The site on this BadM/Rrf2 family transcriptional regulator from Kosmotoga posed a mixed chemical problem: a binder had to cover aliphatic and aromatic side chains spread over several helices while accommodating the polar groups among them. All structures and effects on binding described here were computed, not measured.

Target sequence: MLIQKTVRYALRILVKLSIENRALNSKEISLSENLDHGFTLKILYYLKKAGLVRAIRGRKGGYALAKNPEDITITKIFEAIPDVEERLIDCDTSCKFHKECYVKDFWELTNHIIGYTFSNVSIANIINNNFKEKIKFLEGEFHQ

Starting minibinder, 63 residues: GEEEKRIFRLSYESLREILEKGVKTPEEVKEVVKEVLERNGVDSPMIFAIVYIQAMAFFEMMQ

Predicted starting complex, target first:
């Protein structure tokens, strides 16, 4: 898998919270996503710390989005989860093959396309089924 | 440059078709990318790999 599990399930949790339009407790979320409860709590902790979700106290409490779905891009999810990179292979000065790496341009282009796409696709694009329109818009950005 | 713009265009054309066809498997993703490149006259293993990897990253996020 190119994309780490934590990031993929973080996206699913955010989509679920956006669709439900109410607070969900961690147990509701874990059952809905068929996910281990401990793993769900870990993801919610990171999303809350990053300001993407908020905890609500009380009987009707739980977790809800802290930002509008249109303001939460896929890139923000990568930024919220520790020890994950949106870049697949990071060709920086710490790479011992950096100056003579024949595949450097390949990975830089690959990472650039992925990063551009993920920074332009939001939770709102997912929940409104606007993926096709969004992709068509991005496609148009690169016509001569 | 122009090569980068062409790769972006091919990538988004591929993603659009993946969404339109309701692709369910990595093999179907690969076939869409192959078809898009062929009809655009592109015979480059490097461009194919870049477009395919981006398509797979998107496909995995939507699972």
């Amino acid at each position: 898998m190119l994309i780490q599990k934590t990031v993929r399930y973080a996206l699913r949790i955010l989509v679920k919270l956006s669709i439900e339009n109410r607070a969900l407790n961690s147990k509701e979320i874990s059952l809905s996503e068929n996910l281990d409860h401990g793993f769900t709590l870990k993801i919610l902790y990171y999303l809350k710390k990053a300001g993407l979700v908020r905890a609500i106290r009380g009987r009707k409490g739980g977790y809800a989005l802290a930002k509008n779905p249109e303001d939460i891009t896929i890139t923000k999810i990568f930024e919220a989860i520790p020890d994950v990179e949106e870049r697949l292979i990071d060709c920086d000065t710490s790479c011992k093959f950096h100056k003579e790496c024949y595949v450097k341009d390949f990975w830089e282009l690959t990472n650039h396309i992925i990063g551009y796409t993920f920074s332009n696709v939001s939770i709102a694009n997912i929940i409104n089924n606007n993926f096709k329109e969004k992709i068509k818009f991005l496609e148009g950005e690169f016509h001569q | 440059g122009e090569e980068e713009k062409r790769i972006f265009r091919l990538s988004y054309e591929s993603l659009r078709e993946i969404l339109e066809k309701g692709v369910k498997t990595p093999e179907e993703v690969k076939e869409v990318v192959k078809e898009v490149l062929e009809r655009n006259g592109v015979d480059s293993p490097m461009i194919f790999a870049i477009v395919y990897i981006q398509a797979m990253a998107f496909f995995e996020m939507m699972q």

The binder met the target with its first and third helices. Each design was made from the best one so far, called the parent.

Design 1 made the changes E4F, I7V and S11A in the first helix. E4 had lain against target L109 and hydrogen-bonded to H112, while I7 and S11 grazed target I113. Predicted affinity decreased. Binder V7 packed against target L109, but F4 hardly reached it and lost the hydrogen bond, a plausible cost.

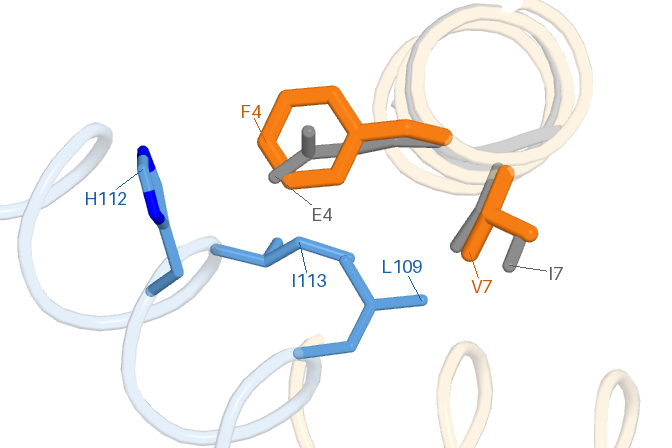
E4F and I7V near target L109, H112 and I113, with old side chains gray, new ones orange and target residues blue. These views use one predicted model apiece and draw its polar contacts as dashes; a bond that most other predictions lack is treated as absent in the text.

Design 2 combined Y12K with A49V. Y12 had hydrogen-bonded to target T117 amid I135, L138, E139 and F142; A49, in the third helix, touched target F106. Computed binding fell sharply, and no reliable pose emerged. A charge probably suited the tyrosine's largely nonpolar surroundings poorly.

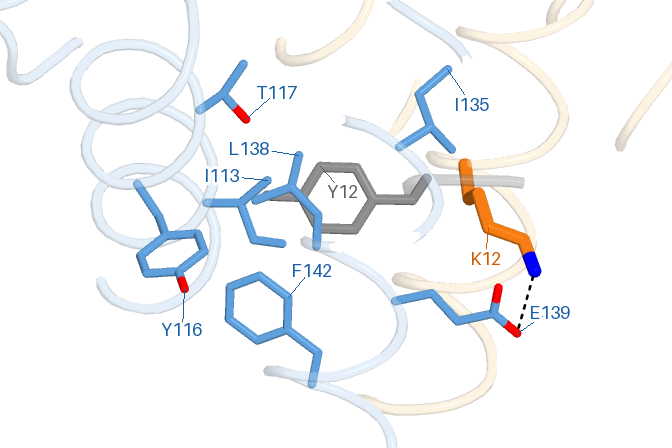
Y12K among target T117, I135, L138, E139 and F142.

Design 3 carried E4F, K5E, L15V and L19M. Besides E4's contacts, K5 had brushed target F142, L15 had met target I135, and L19 target F131, K132 and I135. It was predicted to bind far worse. Without a dependable pose, the cause remained unclear.

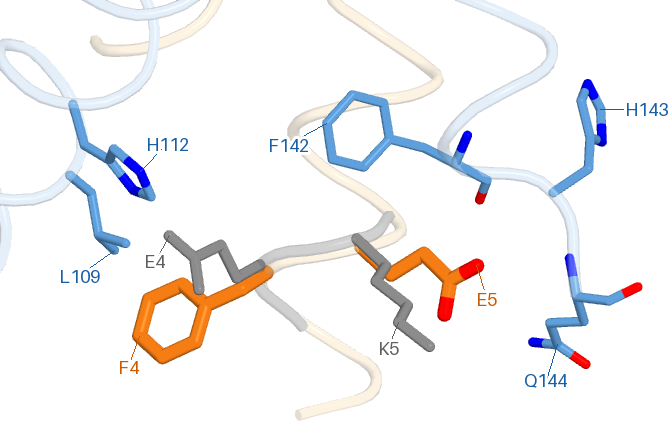
E4F and K5E overlaid on the parent's pose, near target L109, H112 and F142.

Design 4 paired L15I, beside target I135, with E60D. E60 had rested against the target's N-terminus, hydrogen-bonding to the backbone of L2 and I3. Predicted affinity was much lower, and the binder's placement uncertain. Aspartate may have been too short for those bonds, or the branching of isoleucine awkward.

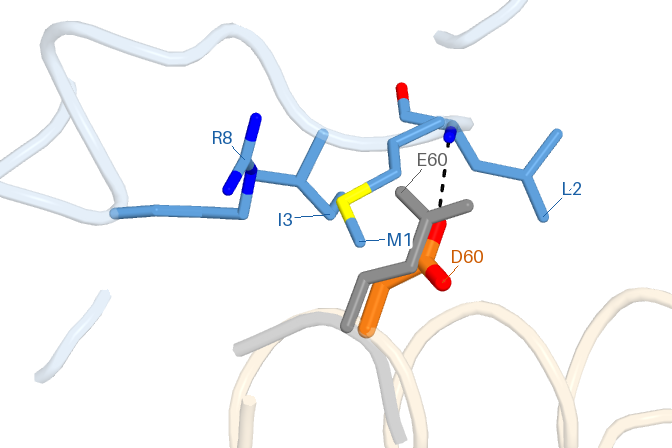
E60D beside target M1, L2, I3 and R8.

Design 5 introduced M46Y and A49G, where both old residues had leaned on target F106. Computed binding went up, and this became the parent. Y46 kept the contact while G49 nearly gave it up. An aromatic partner may have suited the target's ring better, though neither change was tested alone.

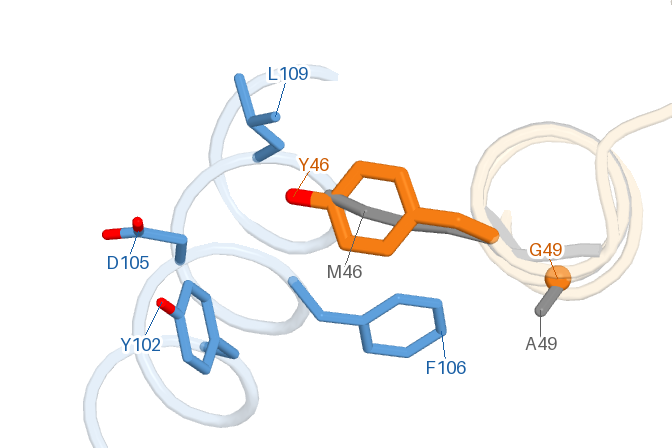
M46Y and A49G near target Y102 and F106.

Design 6 made E13H, Q54S, F58M and M62L. E13 had sat near the like-charged target E139, and Q54 had touched target I113 and I114 and hydrogen-bonded to T117. F58 had skimmed target F118 and I135, and M62 met target F131. Predicted affinity increased, and all four changes were kept. M58 now nestled against target I74, F118 and F131, L62 retained the old contact, and S54 kept only target I113. Closer packing by the flexible methionine and relief of charge repulsion plausibly outweighed the lost bond.

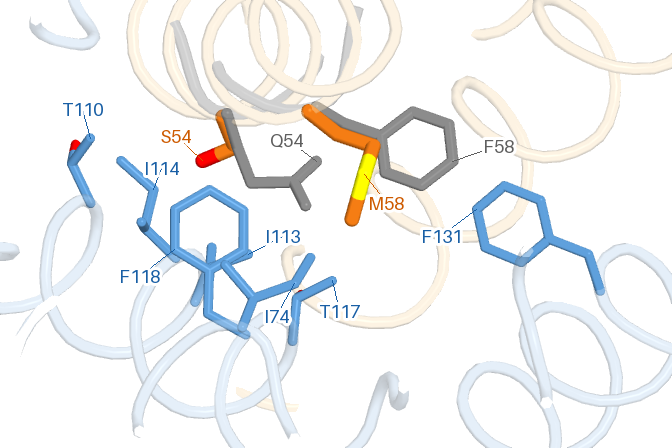
F58M and Q54S among target I74, I113, T117, F118 and F131.

Design 7 tried Y12T and S54L, replacing the tyrosine bonded to target T117 and the serine against target I113. Computed binding dropped steeply. L54 added target I114, but T12, despite touching target I135 and hydrogen-bonding to E139, lost T117, L138 and F142. Threonine was probably too small to fill the ring's place.

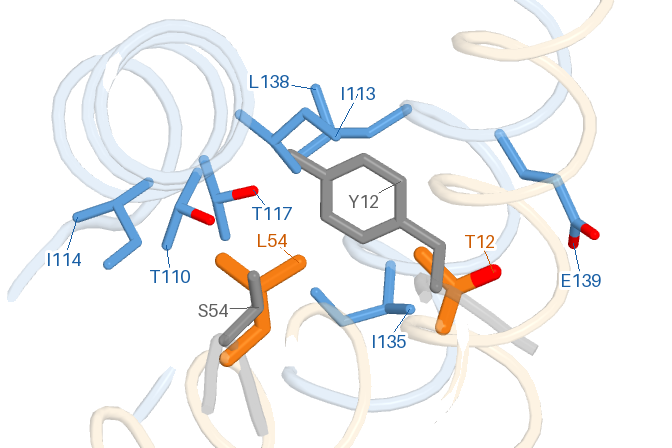
Y12T and S54L near target I113, I114, T117, I135 and E139.

Design 8 combined E4D, L15E, M61Y and L62E. E4, L15 and L62 had touched target L109, I135 and F131 respectively, and M61 sat among target I3, V7, L11, I74 and F118. Predicted affinity was far lower, with no trustworthy pose. Carboxylates facing nonpolar surface, or crowding by tyrosine, could have been responsible.

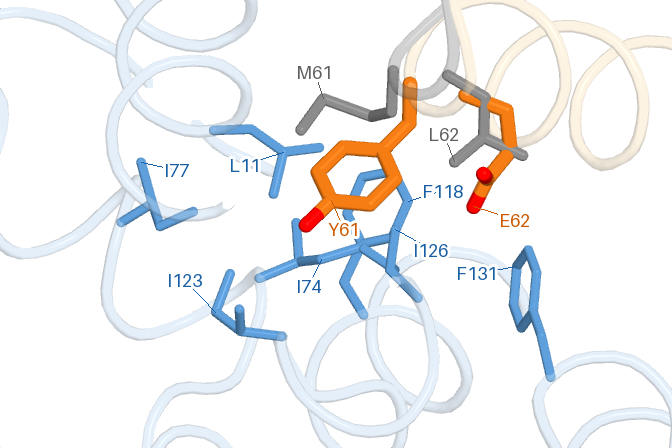
M61Y and L62E overlaid on the parent's pose, near target L11, I74, F118 and F131.

Design 9 carried F8A, H13E, Y46F and E60Q. F8 had spanned target L109, H112, I113, Y116 and F142, and H13 grazed target E139. Y46 had hydrogen-bonded to the target backbone at F106, as E60 did at L2 and I3. The design was predicted to bind much worse and could not be placed reliably. Lost bulk, weakened hydrogen bonding and renewed repulsion were all candidate causes.

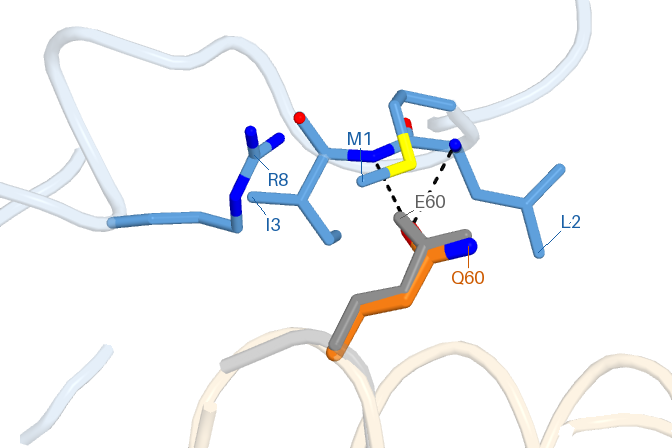
E60Q beside target M1, L2, I3 and R8.

Design 10 made F8H, R9K, I50V and L62S. Alongside F8's broad patch, R9 had touched target H143 and bonded to the F142 backbone. I50 had covered target F106, L109 and T110, and L62 target F131. Computed binding went far down. No pose was dependable, but smaller or more polar side chains likely weakened the hydrophobic face.

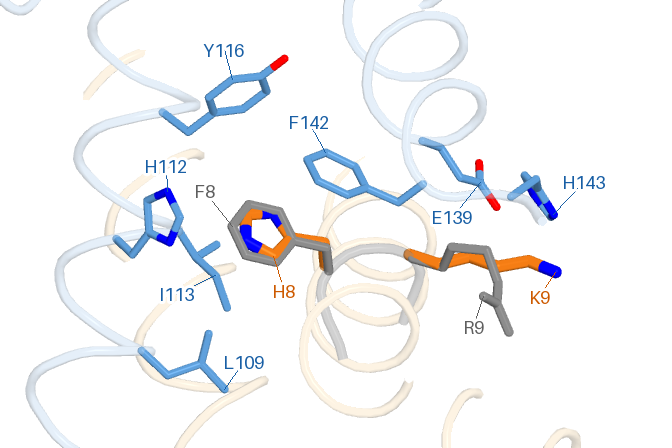
F8H and R9K overlaid on the parent's pose, near target I113, Y116, F142 and H143.

Design 11 brought Y46P and G49D, both beside target F106, together with E60Q at the target's N-terminus. Predicted affinity decreased greatly, leaving the pose unresolved. Proline may have disturbed the helix, aspartate put charge beside a nonpolar ring, and glutamine may have held the backbone less well.

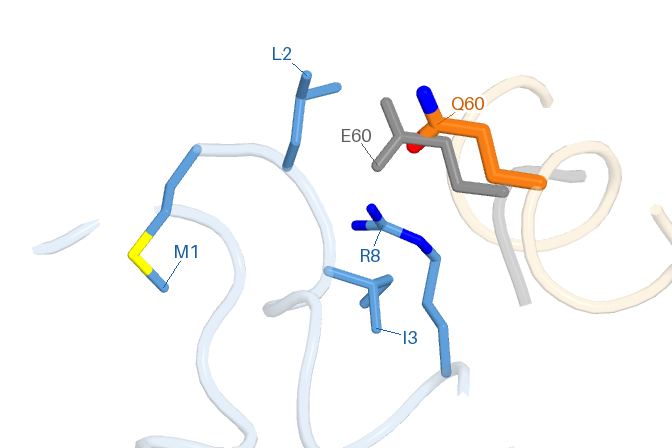
E60Q with target M1, L2, I3 and R8.

Design 12 tried E4L, K5R and R9E. E4 had contacted target L109, K5 target F142, and R9 target F142 and H143. It was predicted to bind far worse. L4 kept its contact, but R5 only brushed target H143, and E9 lost the backbone bond and lay near target E139. That lost bond and the adjacent like charges offered a likely explanation.

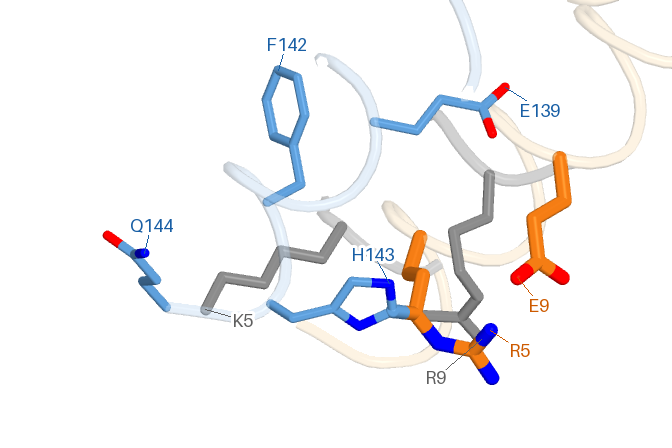
R9E and K5R near target E139, F142 and H143.

Design 13 paired F8I with G49L. F8 had stretched from target L109 to F142, while G49 scarcely reached target F106. Predicted affinity was about the same, so the parent stayed. Binder I8 met target I113, Y116 and L138, and L49 settled on target F106. Position 8 apparently did not require a ring.

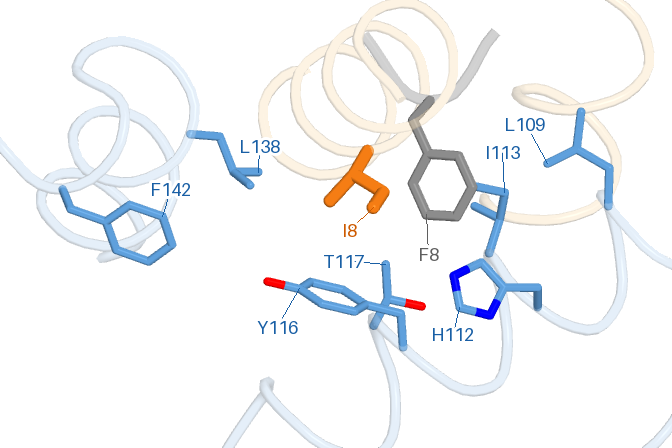
F8I among target I113, Y116, L138 and F142.

Design 14 made F8M and Y12L, replacing two rings that had both touched target F142. Computed binding was essentially unchanged, and the parent was retained. M8 met target I113, Y116 and F142. L12 lost the bond to target T117 but kept L138, E139 and F142, while binder H13 gained a hydrogen bond to target E139. Nonpolar bulk at position 12 may have mattered more than the hydroxyl.

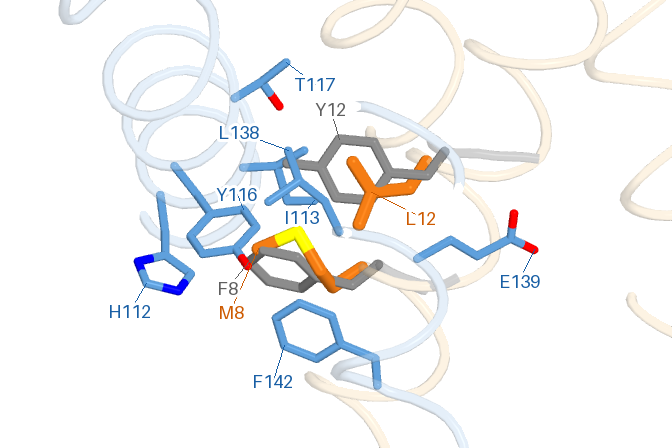
Y12L and F8M near target I113, Y116, T117, L138 and F142.

Design 15 combined I7V, F8M and S11V. I7 had rested on target L109, S11 on target I113, and F8 on both. Predicted affinity was higher, making this the parent. Both valines kept those partners, M8 touched target I113, Y116 and F142, and binder L19 gained target K132 and I135. Valine plausibly suited the target's I113 better than serine had, although S11V was not isolated.

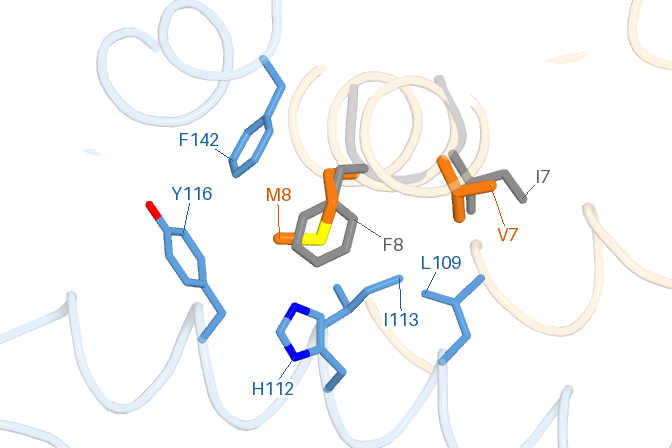
F8M and I7V near target L109, I113, Y116 and F142.

Design 16 carried Y46I, I50M and M56H. Y46 had touched target Y102 and F106, bonding to the latter's backbone; I50 had covered target F106, L109 and T110; and M56 grazed target L2. Computed binding went down. The binder shifted, with I46 keeping only its packing against target F106, M50 trading target T110 for I113, and H56 finding no lasting partner. Losing the tyrosine's reach and hydroxyl may have contributed.

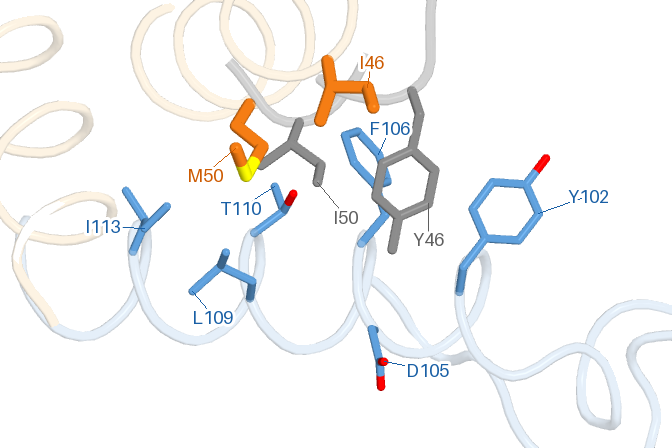
I50M and Y46I near target Y102, F106, L109, T110 and I113.

Design 15 was the best overall, with a confidently modelled interface and far higher predicted affinity than the start. It carried I7V, F8M, S11V, E13H, M46Y, A49G, Q54S, F58M and M62L.

Final sequence: GEEEKRVMRLVYHSLREILEKGVKTPEEVKEVVKEVLERNGVDSPYIFGIVYISAMAMFEMLQ

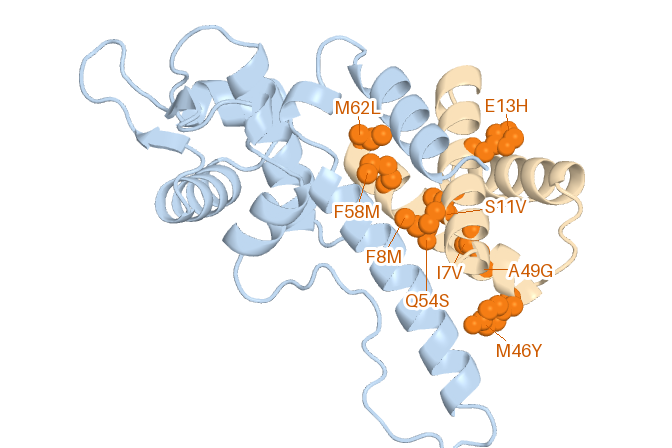
The final complex, with the target pale blue, the binder pale orange and side chains that differ from the start as orange spheres.

The predictions favored a hydrophobic face with polar anchors, though grouped changes left individual contributions uncertain. On the binder's first helix, this meant valines at 7 and 11 against target L109 and I113, sizeable hydrophobic residues at 8 and 12, and leucines at 15 and 19 over target I135. On the third, it meant Y46, I50 and I53 around target F106, methionines at 58 and 61 against target F118, and a nonpolar residue at 62 against target F131.

The favored anchors were binder E4 to target H112, R16 to target E139, and R9 and E60 to the backbone near the target's two ends. The predictions disfavored designs that replaced E4, R9, L15 or E60, put small or strongly polar residues at 8 or 12, or made position 62 polar.